The target is a YrhB domain-containing protein from Streptomyces.

Target sequence: MLNHGEALRVAEALLQQERGPYDPELVIDYENAEIRGGLLIAPFNSPEYLESRDPQDMLLDCWPILVDLKSGKARLGTIEDRQLWQEE

Starting nanobody, numbered sequentially along the chain: QVQLQESGGGLVQAGGSLRLSCAASGTTIEFYLTGWYRQAPGKEREFVAAISRYGEIEYADSVKGRFTISRDNAKNTVYLQMNSLKPEDTAVYYCAVGEGRYRSIRDFNYWGQGTQVTVSS

In silico complex, binder last:
Amino acid sequence: MLNHGEALRVAEALLQQERGPYDPELVIDYENAEIRGGLLIAPFNSPEYLESRDPQDMLLDCWPILVDLKSGKARLGTIEDRQLWQEE
Amino acid sequence: QVQLQESGGGLVQAGGSLRLSCAASGTTIEFYLTGWYRQAPGKEREFVAAISRYGEIEYADSVKGRFTISRDNAKNTVYLQMNSLKPEDTAVYYCAVGEGRYRSIRDFNYWGQGTQVTVSS
């Protein structure tokens, strides 16, 4: 079972693996990463947005990476996963 | 070759409404960030509204509650419904497309020629 730091490293590795040659720079939003229900939910965006928090810098359609702490498997989130990171 | 053609601009009295259209060719707007910017004389171009591939919508604070962005994927067209117009909405309105993924509203790479909107008091 992965601890928080191990899961973040998995998320970071997946993020860079999935980055295409024309994608902007992408970084994990460590301040807003959280564990819920056995998953690490790791948001990501541009370095510019993470520094400014200006909505105009926010890259759209950046769904959090999901890391299963038990299996260590990770994937990019989709809009259909939004219930996993939204407040009820 | 991507081309964007705006229409629907004109002169309207304050409190009135206009609907802008932007017909696209050479791209399929369903798959990309599309939006509207405006530029008044002597001012910088400013963001108005955008809609992402997945239908996430962002508005400038100055137009929230008054303007509505939408698109018709079958017609490859994006719309801006402008209600409760004010003289400060007077500008040239530009349609824009951000081809590629992971785009912010600052990262549009194709632009239309613009349509004039004039709101008289």
């Amino acid at each position: 079972m992965l601890n928080h730091g191990e899961a973040l490293r998995v998320a970071e590795a997946l993020l860079q693996q999935e980055r295409g040659p024309y994608d902007p720079e992408l970084v994990i939003d460590y301040e807003n990463a959280e564990i819920r229900g056995g998953l690490l939910i790791a948001p990501f965006n541009s370095p510019e947005y993470l520094e400014s928090r200006d909505p105009q810098d926010m890259l759209l359609d950046c769904w959090p990476i999901l890391v299963d702490l038990k299996s260590g498997k990770a994937r990019l989130g989709t809009i259909e996963d939004r219930q996993l990171w939204q407040e009820e | 070759q991507v081309q964007l053609q705006e229409s629907g601009g004109g002169l309207v009295q304050a409190g009135g409404s206009l609907r802008l259209s932007c017909a696209a060719s050479g791209t399929t707007i369903e798959f990309y960030l599309t939006g509207w910017y405006r530029q008044a004389p002597g001012k910088e171009r400013e963001f108005v509204a955008a809609i992402s591939r997945y239908g996430e919508i962002e508005y400038a604070d100055s137009v929230k509650g008054r303007f509505t962005i939408s698109r018709d994927n079958a017609k490859n067209t994006v719309y801006l419904q402008m209600n409760s117009l004010k003289p400060e909405d007077t500008a040239v309105y530009y349609c824009a497309v951000g081809e590629g993924r992971y785009r912010s509203i600052r990262d549009f790479n194709y632009w239309g020629q613009g349509t004039q909107v004039t709101v008289s008091s």

The structures here are computed rather than measured, so every effect on binding should be read as a prediction.

## Variant 1: R103→S

The binder mutation R103→S, in CDR3, scores below the starting sequence. R103 makes a backbone-to-backbone hydrogen bond with target L60, whereas the variant has no reliable bound pose. Serine offers the same backbone groups, so that bond alone does not explain the loss.

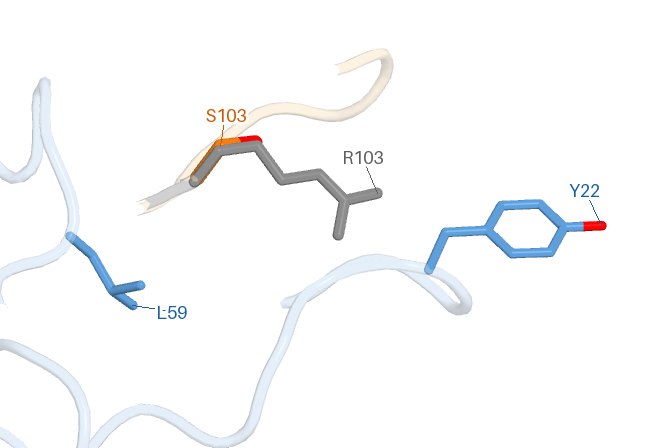
R103→S near target Y22 and L59, with the old side chain in gray, the new one in orange and target residues in blue. Each close-up shows one of several predicted models, with close polar atoms joined by dashes; the text follows the consensus of the predictions, so the two can differ.

## Variant 2: R101→W

With R101→W in CDR3, predicted binding is greatly reduced. The arginine lies against target D23, forms a salt bridge with it and hydrogen-bonds to the backbone of target E18. The variant cannot be placed with confidence, plausibly because a rigid, neutral indole cannot replace that charge pairing.

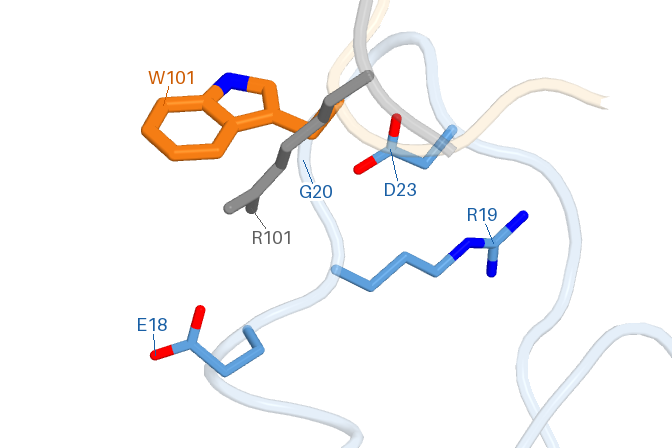
R101→W beside target E18, R19, G20 and D23.

## Variant 3: D107→Q

D107→Q in CDR3 leaves predicted binding essentially unchanged. Either side chain only grazes target L59. Binder E56 loses contact with target W63, and binder R106 loses a hydrogen bond to the backbone of target Q56, at no evident net cost. The mutation is not kept.

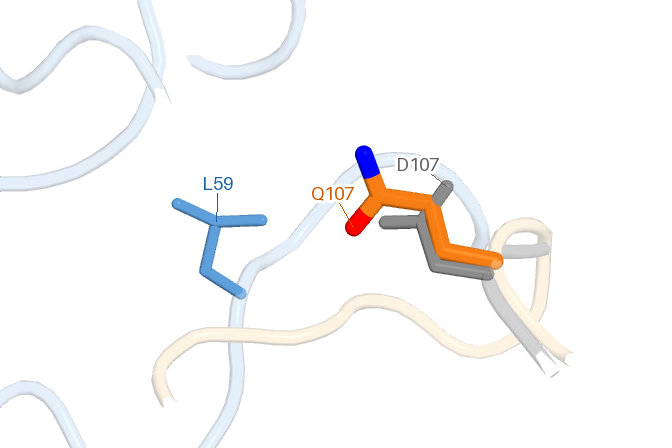
D107→Q beside target L59.

## Variant 4: Y102→L + S104→G

The CDR3 pair Y102→L + S104→G is far inferior by the score. In the parent sequence, Y102 nestles among target D23, P24, L26, F44, L59, D61 and C62, while S104 touches target D57 and L59 and hydrogen-bonds to the backbone of target Q56. No dependable pose emerges for the variant. Leucine may underfill the aromatic site and glycine may loosen the loop, but the effects cannot be separated.

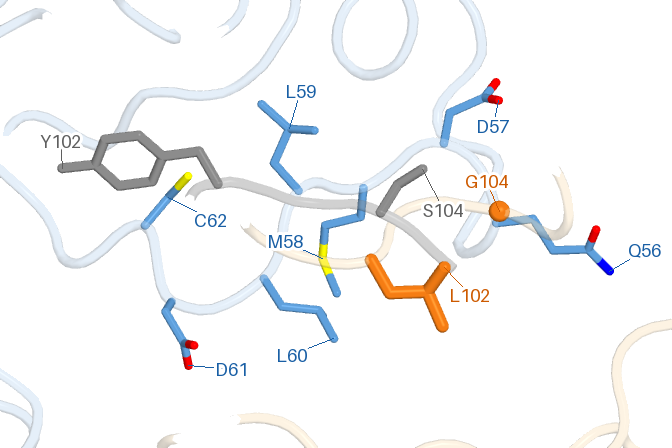
Y102→L + S104→G overlaid on the parent sequence's pose, with target residues Q56 through C62.

## Variant 5: I105→V

I105→V in CDR3 improves predicted binding, and this variant becomes the parent sequence. Both residues rest against target Q56. Valine preserves the branched, nonpolar contact with one carbon fewer, though the contacts do not reveal why it is preferred.

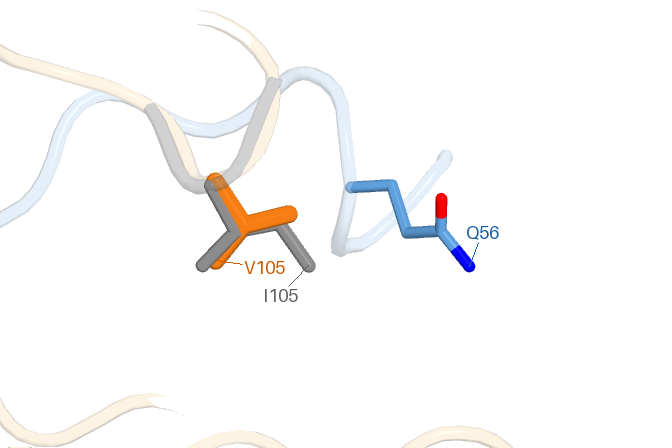
I105→V beside target Q56.

## Variant 6: S52→D + S104→K

Combining S52→D + S104→K scores far below the parent sequence. S52, in CDR2, touches target L60 and hydrogen-bonds to target D61; aspartate makes no lasting contact, perhaps because D61 repels it. In CDR3, K104 keeps contact with target D57 but loses L59. Binder R53 trades its backbone hydrogen bond to D61 for a salt bridge, while binder Y54 and E56 lose packing and a hydrogen bond there, respectively. Either mutation could be responsible.

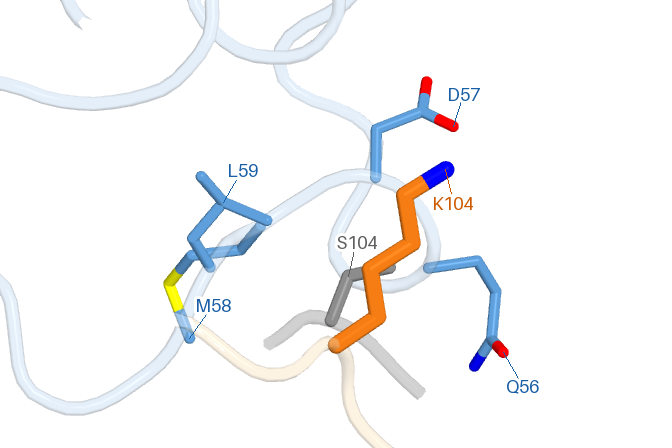
S104→K beside target Q56, D57, M58 and L59.

## Variant 7: R101→K

Predicted binding is reduced by R101→K. Lysine merely brushes target P24, giving up arginine's bonds to target E18 and D23. The contacts of binder R53 with target D61 and binder E56 with target W63 also disappear. Positive charge alone thus seems insufficient: with the tryptophan result, this suggests a need for arginine's reach and multiple hydrogen-bond donors.

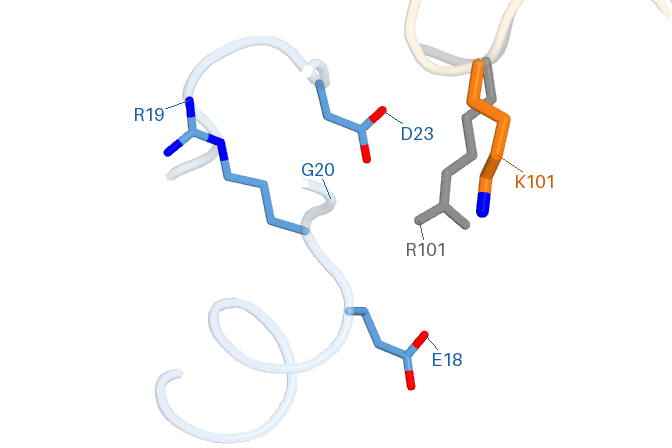
R101→K beside target E18, R19, G20 and D23.

## Variant 8: Y102→R + D107→I

By the score, Y102→R + D107→I is far inferior to the parent sequence. Y102 sits against target D23, P24, L26, F44 and C62, whereas D107 hardly reaches target L59. The variant's binding pose is uncertain. Placing a charge in tyrosine's largely nonpolar site is a likely cause, although isoleucine may contribute.

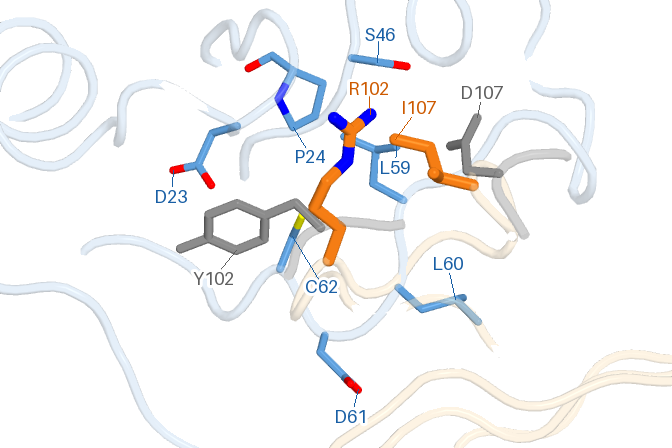
Y102→R + D107→I overlaid on the parent sequence's pose, with target D23, P24, S46 and L59 through C62.

## Variant 9: Y54→S + E56→Q

The CDR2 pair Y54→S + E56→Q scores above the parent sequence and is carried forward. Y54 lies against target D61, W63 and I79. Serine retains the latter two contacts, hydrogen-bonds to D61 and W63, and adds a backbone bond to D61.

Binder Q56 keeps glutamate's contact with target W63 and its hydrogen bond to the D61 backbone, without placing a negative charge beside that aspartate. It also meets target L60, while binder E58 gains contacts with target M58 and L60. Both added hydrogen bonding and relief of repulsion may help.

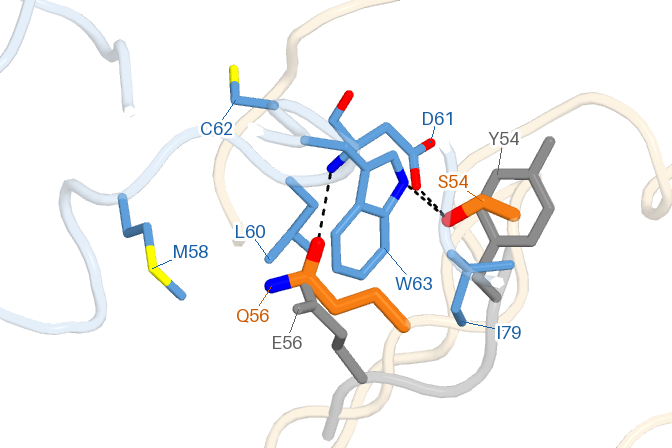
Y54→S + E56→Q with target M58, L60, D61, C62, W63 and I79.

## Variant 10: G55→D + N109→E

G55→D + N109→E scores about level with the parent sequence and is not retained. CDR2 position 55 only skims target I79 with either residue, and CDR3 position 109 has no stable target contact before or after. Binder S54 loses its contact with I79, but the added charges appear peripheral enough to be tolerated.

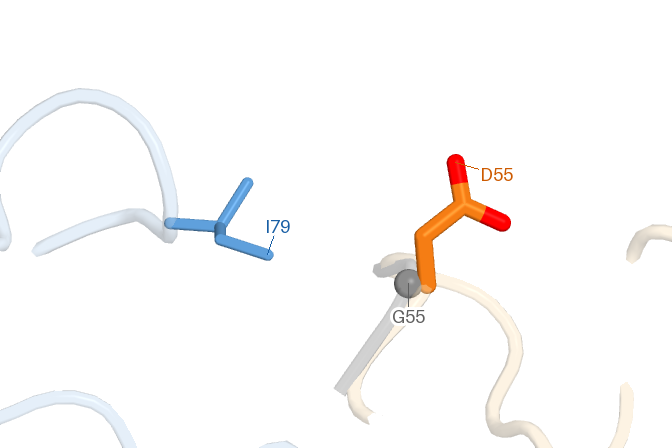
G55→D beside target I79.

## Variant 11: Y32→H + G98→A

Y32→H + G98→A is superior by the score, and both mutations join the parent sequence. Neither position 32 in CDR1 nor position 98 in CDR3 engages the target consistently, before or after, so contacts do not explain the gain. An indirect effect on loop shape or flexibility is possible.

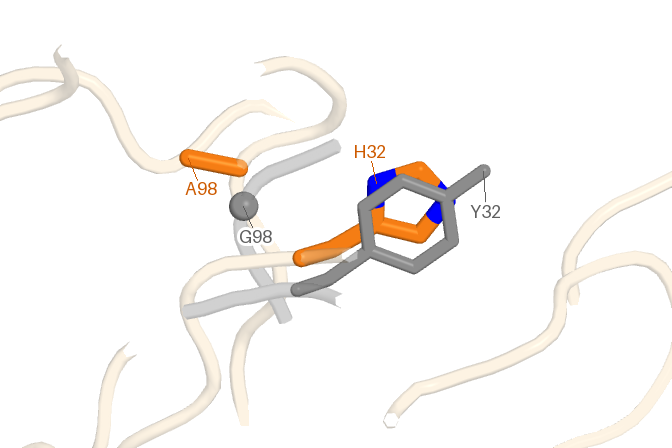
Y32→H + G98→A, with no target residue close enough to be drawn.

## Variant 12: G55→D + E58→L

Predicted binding is about the same with G55→D + E58→L in CDR2, and the pair is not kept. Position 55 again only skims target I79, while leucine exchanges glutamate's contacts with target M58 and L60 for one with target P55. Binder L33 now meets L60, and binder R53 leans on target D61 instead of hydrogen-bonding to it. These gains and losses may cancel.

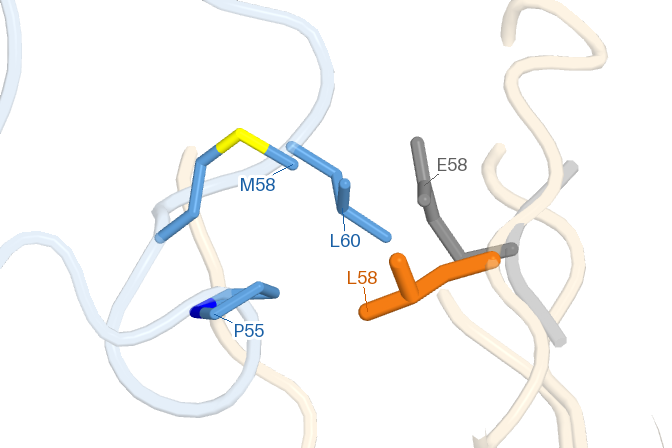
E58→L with target P55, M58 and L60.

## Variant 13: R53→N

R53→N in CDR2 makes little difference to the score, so the parent sequence stands. The backbone hydrogen bond from R53 to target D61 gives way to a marginal contact, suggesting that neither this bond nor the charge is essential.

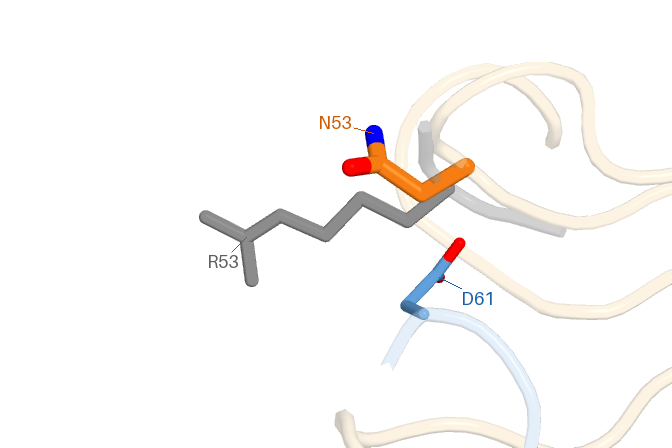
R53→N beside target D61.

## Variant 14: S52→Y

S52→Y sharply reduces predicted binding. Tyrosine presses against target L60 and D61 but lacks serine's hydrogen bond to D61. Binder R53 and S54 also lose their hydrogen bonds to D61, and a new contact between binder L33 and target L60 does not compensate. The bulky ring probably disturbs the close fit of CDR2 around the aspartate.

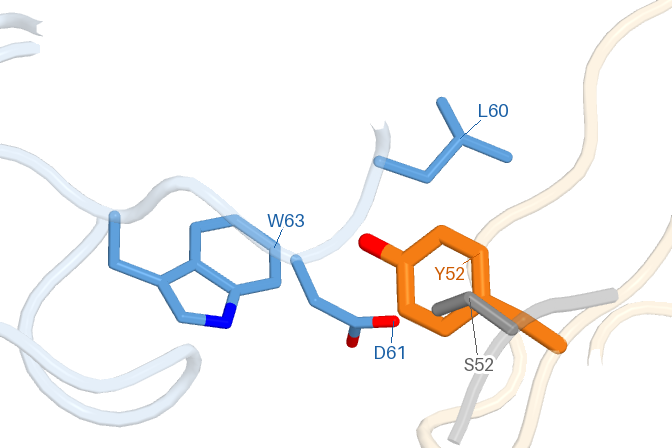
S52→Y with target L60, D61 and W63.

## Variant 15: S54→V + S104→I

The variant carrying S54→V + S104→I scores far below the parent sequence. S54 hydrogen-bonds to target D61 and W63, and S104 fits against target D57 and L59; with both replaced, no convincing pose is found. Valine lacks the hydroxyl and isoleucine may crowd its site, so either could account for the decline.

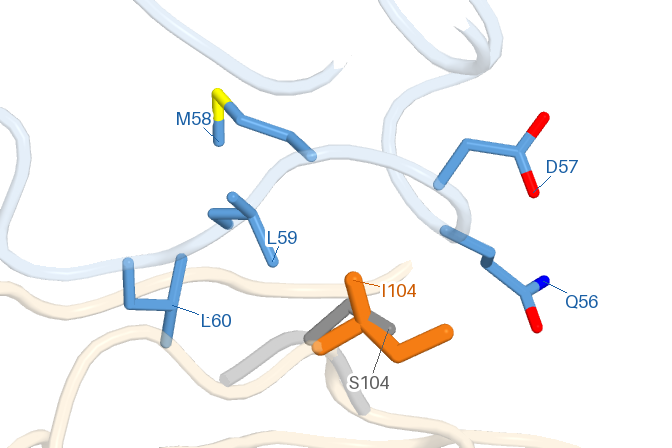
S104→I with target residues Q56 through L60.

## Variant 16: S54→H + Y102→N

Predicted binding is much reduced with S54→H + Y102→N. Histidine keeps the backbone bond to target D61 and touches D61 and W63, but loses serine's side-chain hydrogen bonds. Of tyrosine's broad target site, asparagine reaches only P24 and C62. Binder Q56 also loses contact with target W63. Poorer hydrogen bonding and poorer packing may both contribute.

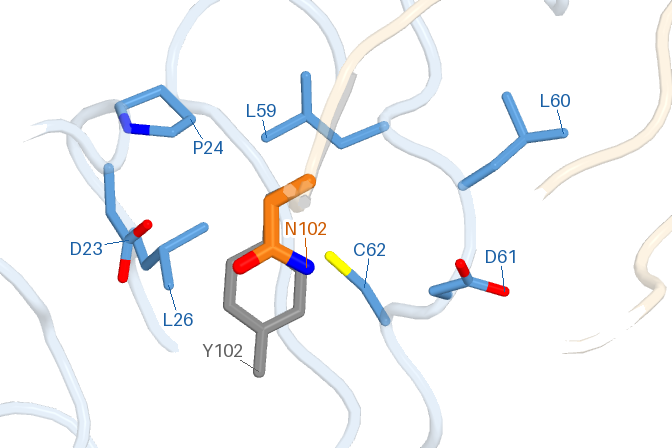
Y102→N with target D23, P24, L26 and L59 through C62.

## The resulting design

Variant 11 is the best overall and scores far above the starting sequence, with a confidently modeled interface. It carries Y32→H + Y54→S + E56→Q + G98→A + I105→V.

Final sequence: QVQLQESGGGLVQAGGSLRLSCAASGTTIEFHLTGWYRQAPGKEREFVAAISRSGQIEYADSVKGRFTISRDNAKNTVYLQMNSLKPEDTAVYYCAVAEGRYRSVRDFNYWGQGTQVTVSS

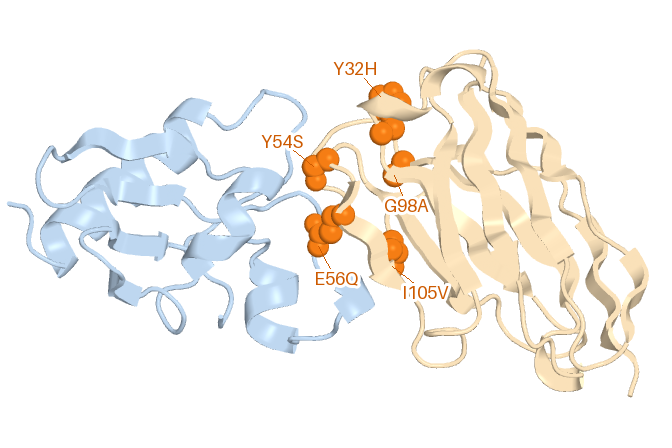
The whole final complex, with the target in pale blue, the binder in pale orange and side chains that differ from the start as orange spheres.

## What the target favors

The predictions favor neutral, polar CDR2 side chains around target L60, D61 and W63: small hydrogen-bonding serines at binder positions 52 and 54, and glutamine at 56. In CDR3, they favor arginine at 101 for target E18 and D23, and tyrosine at 102 for the patch around target P24, L26 and F44. Binder R103 hydrogen-bonds to the backbone of target Y22 and L60, followed by a compact serine at 104 and valine at 105. Binder R106 forms salt bridges with target D54 and D57, although no variant tests it.

Binder positions 53, 55, 58, 107 and 109 tolerate the mutations tried, and H32 with A98 improves predicted binding without steady target contact. The predictions argue directly against lysine or tryptophan at 101, serine at 103 and tyrosine at 52. Paired mutations also suggest avoiding acidic side chains close to target D61, the loss of the aromatic ring at 102, and replacement of the serines at 54 and 104.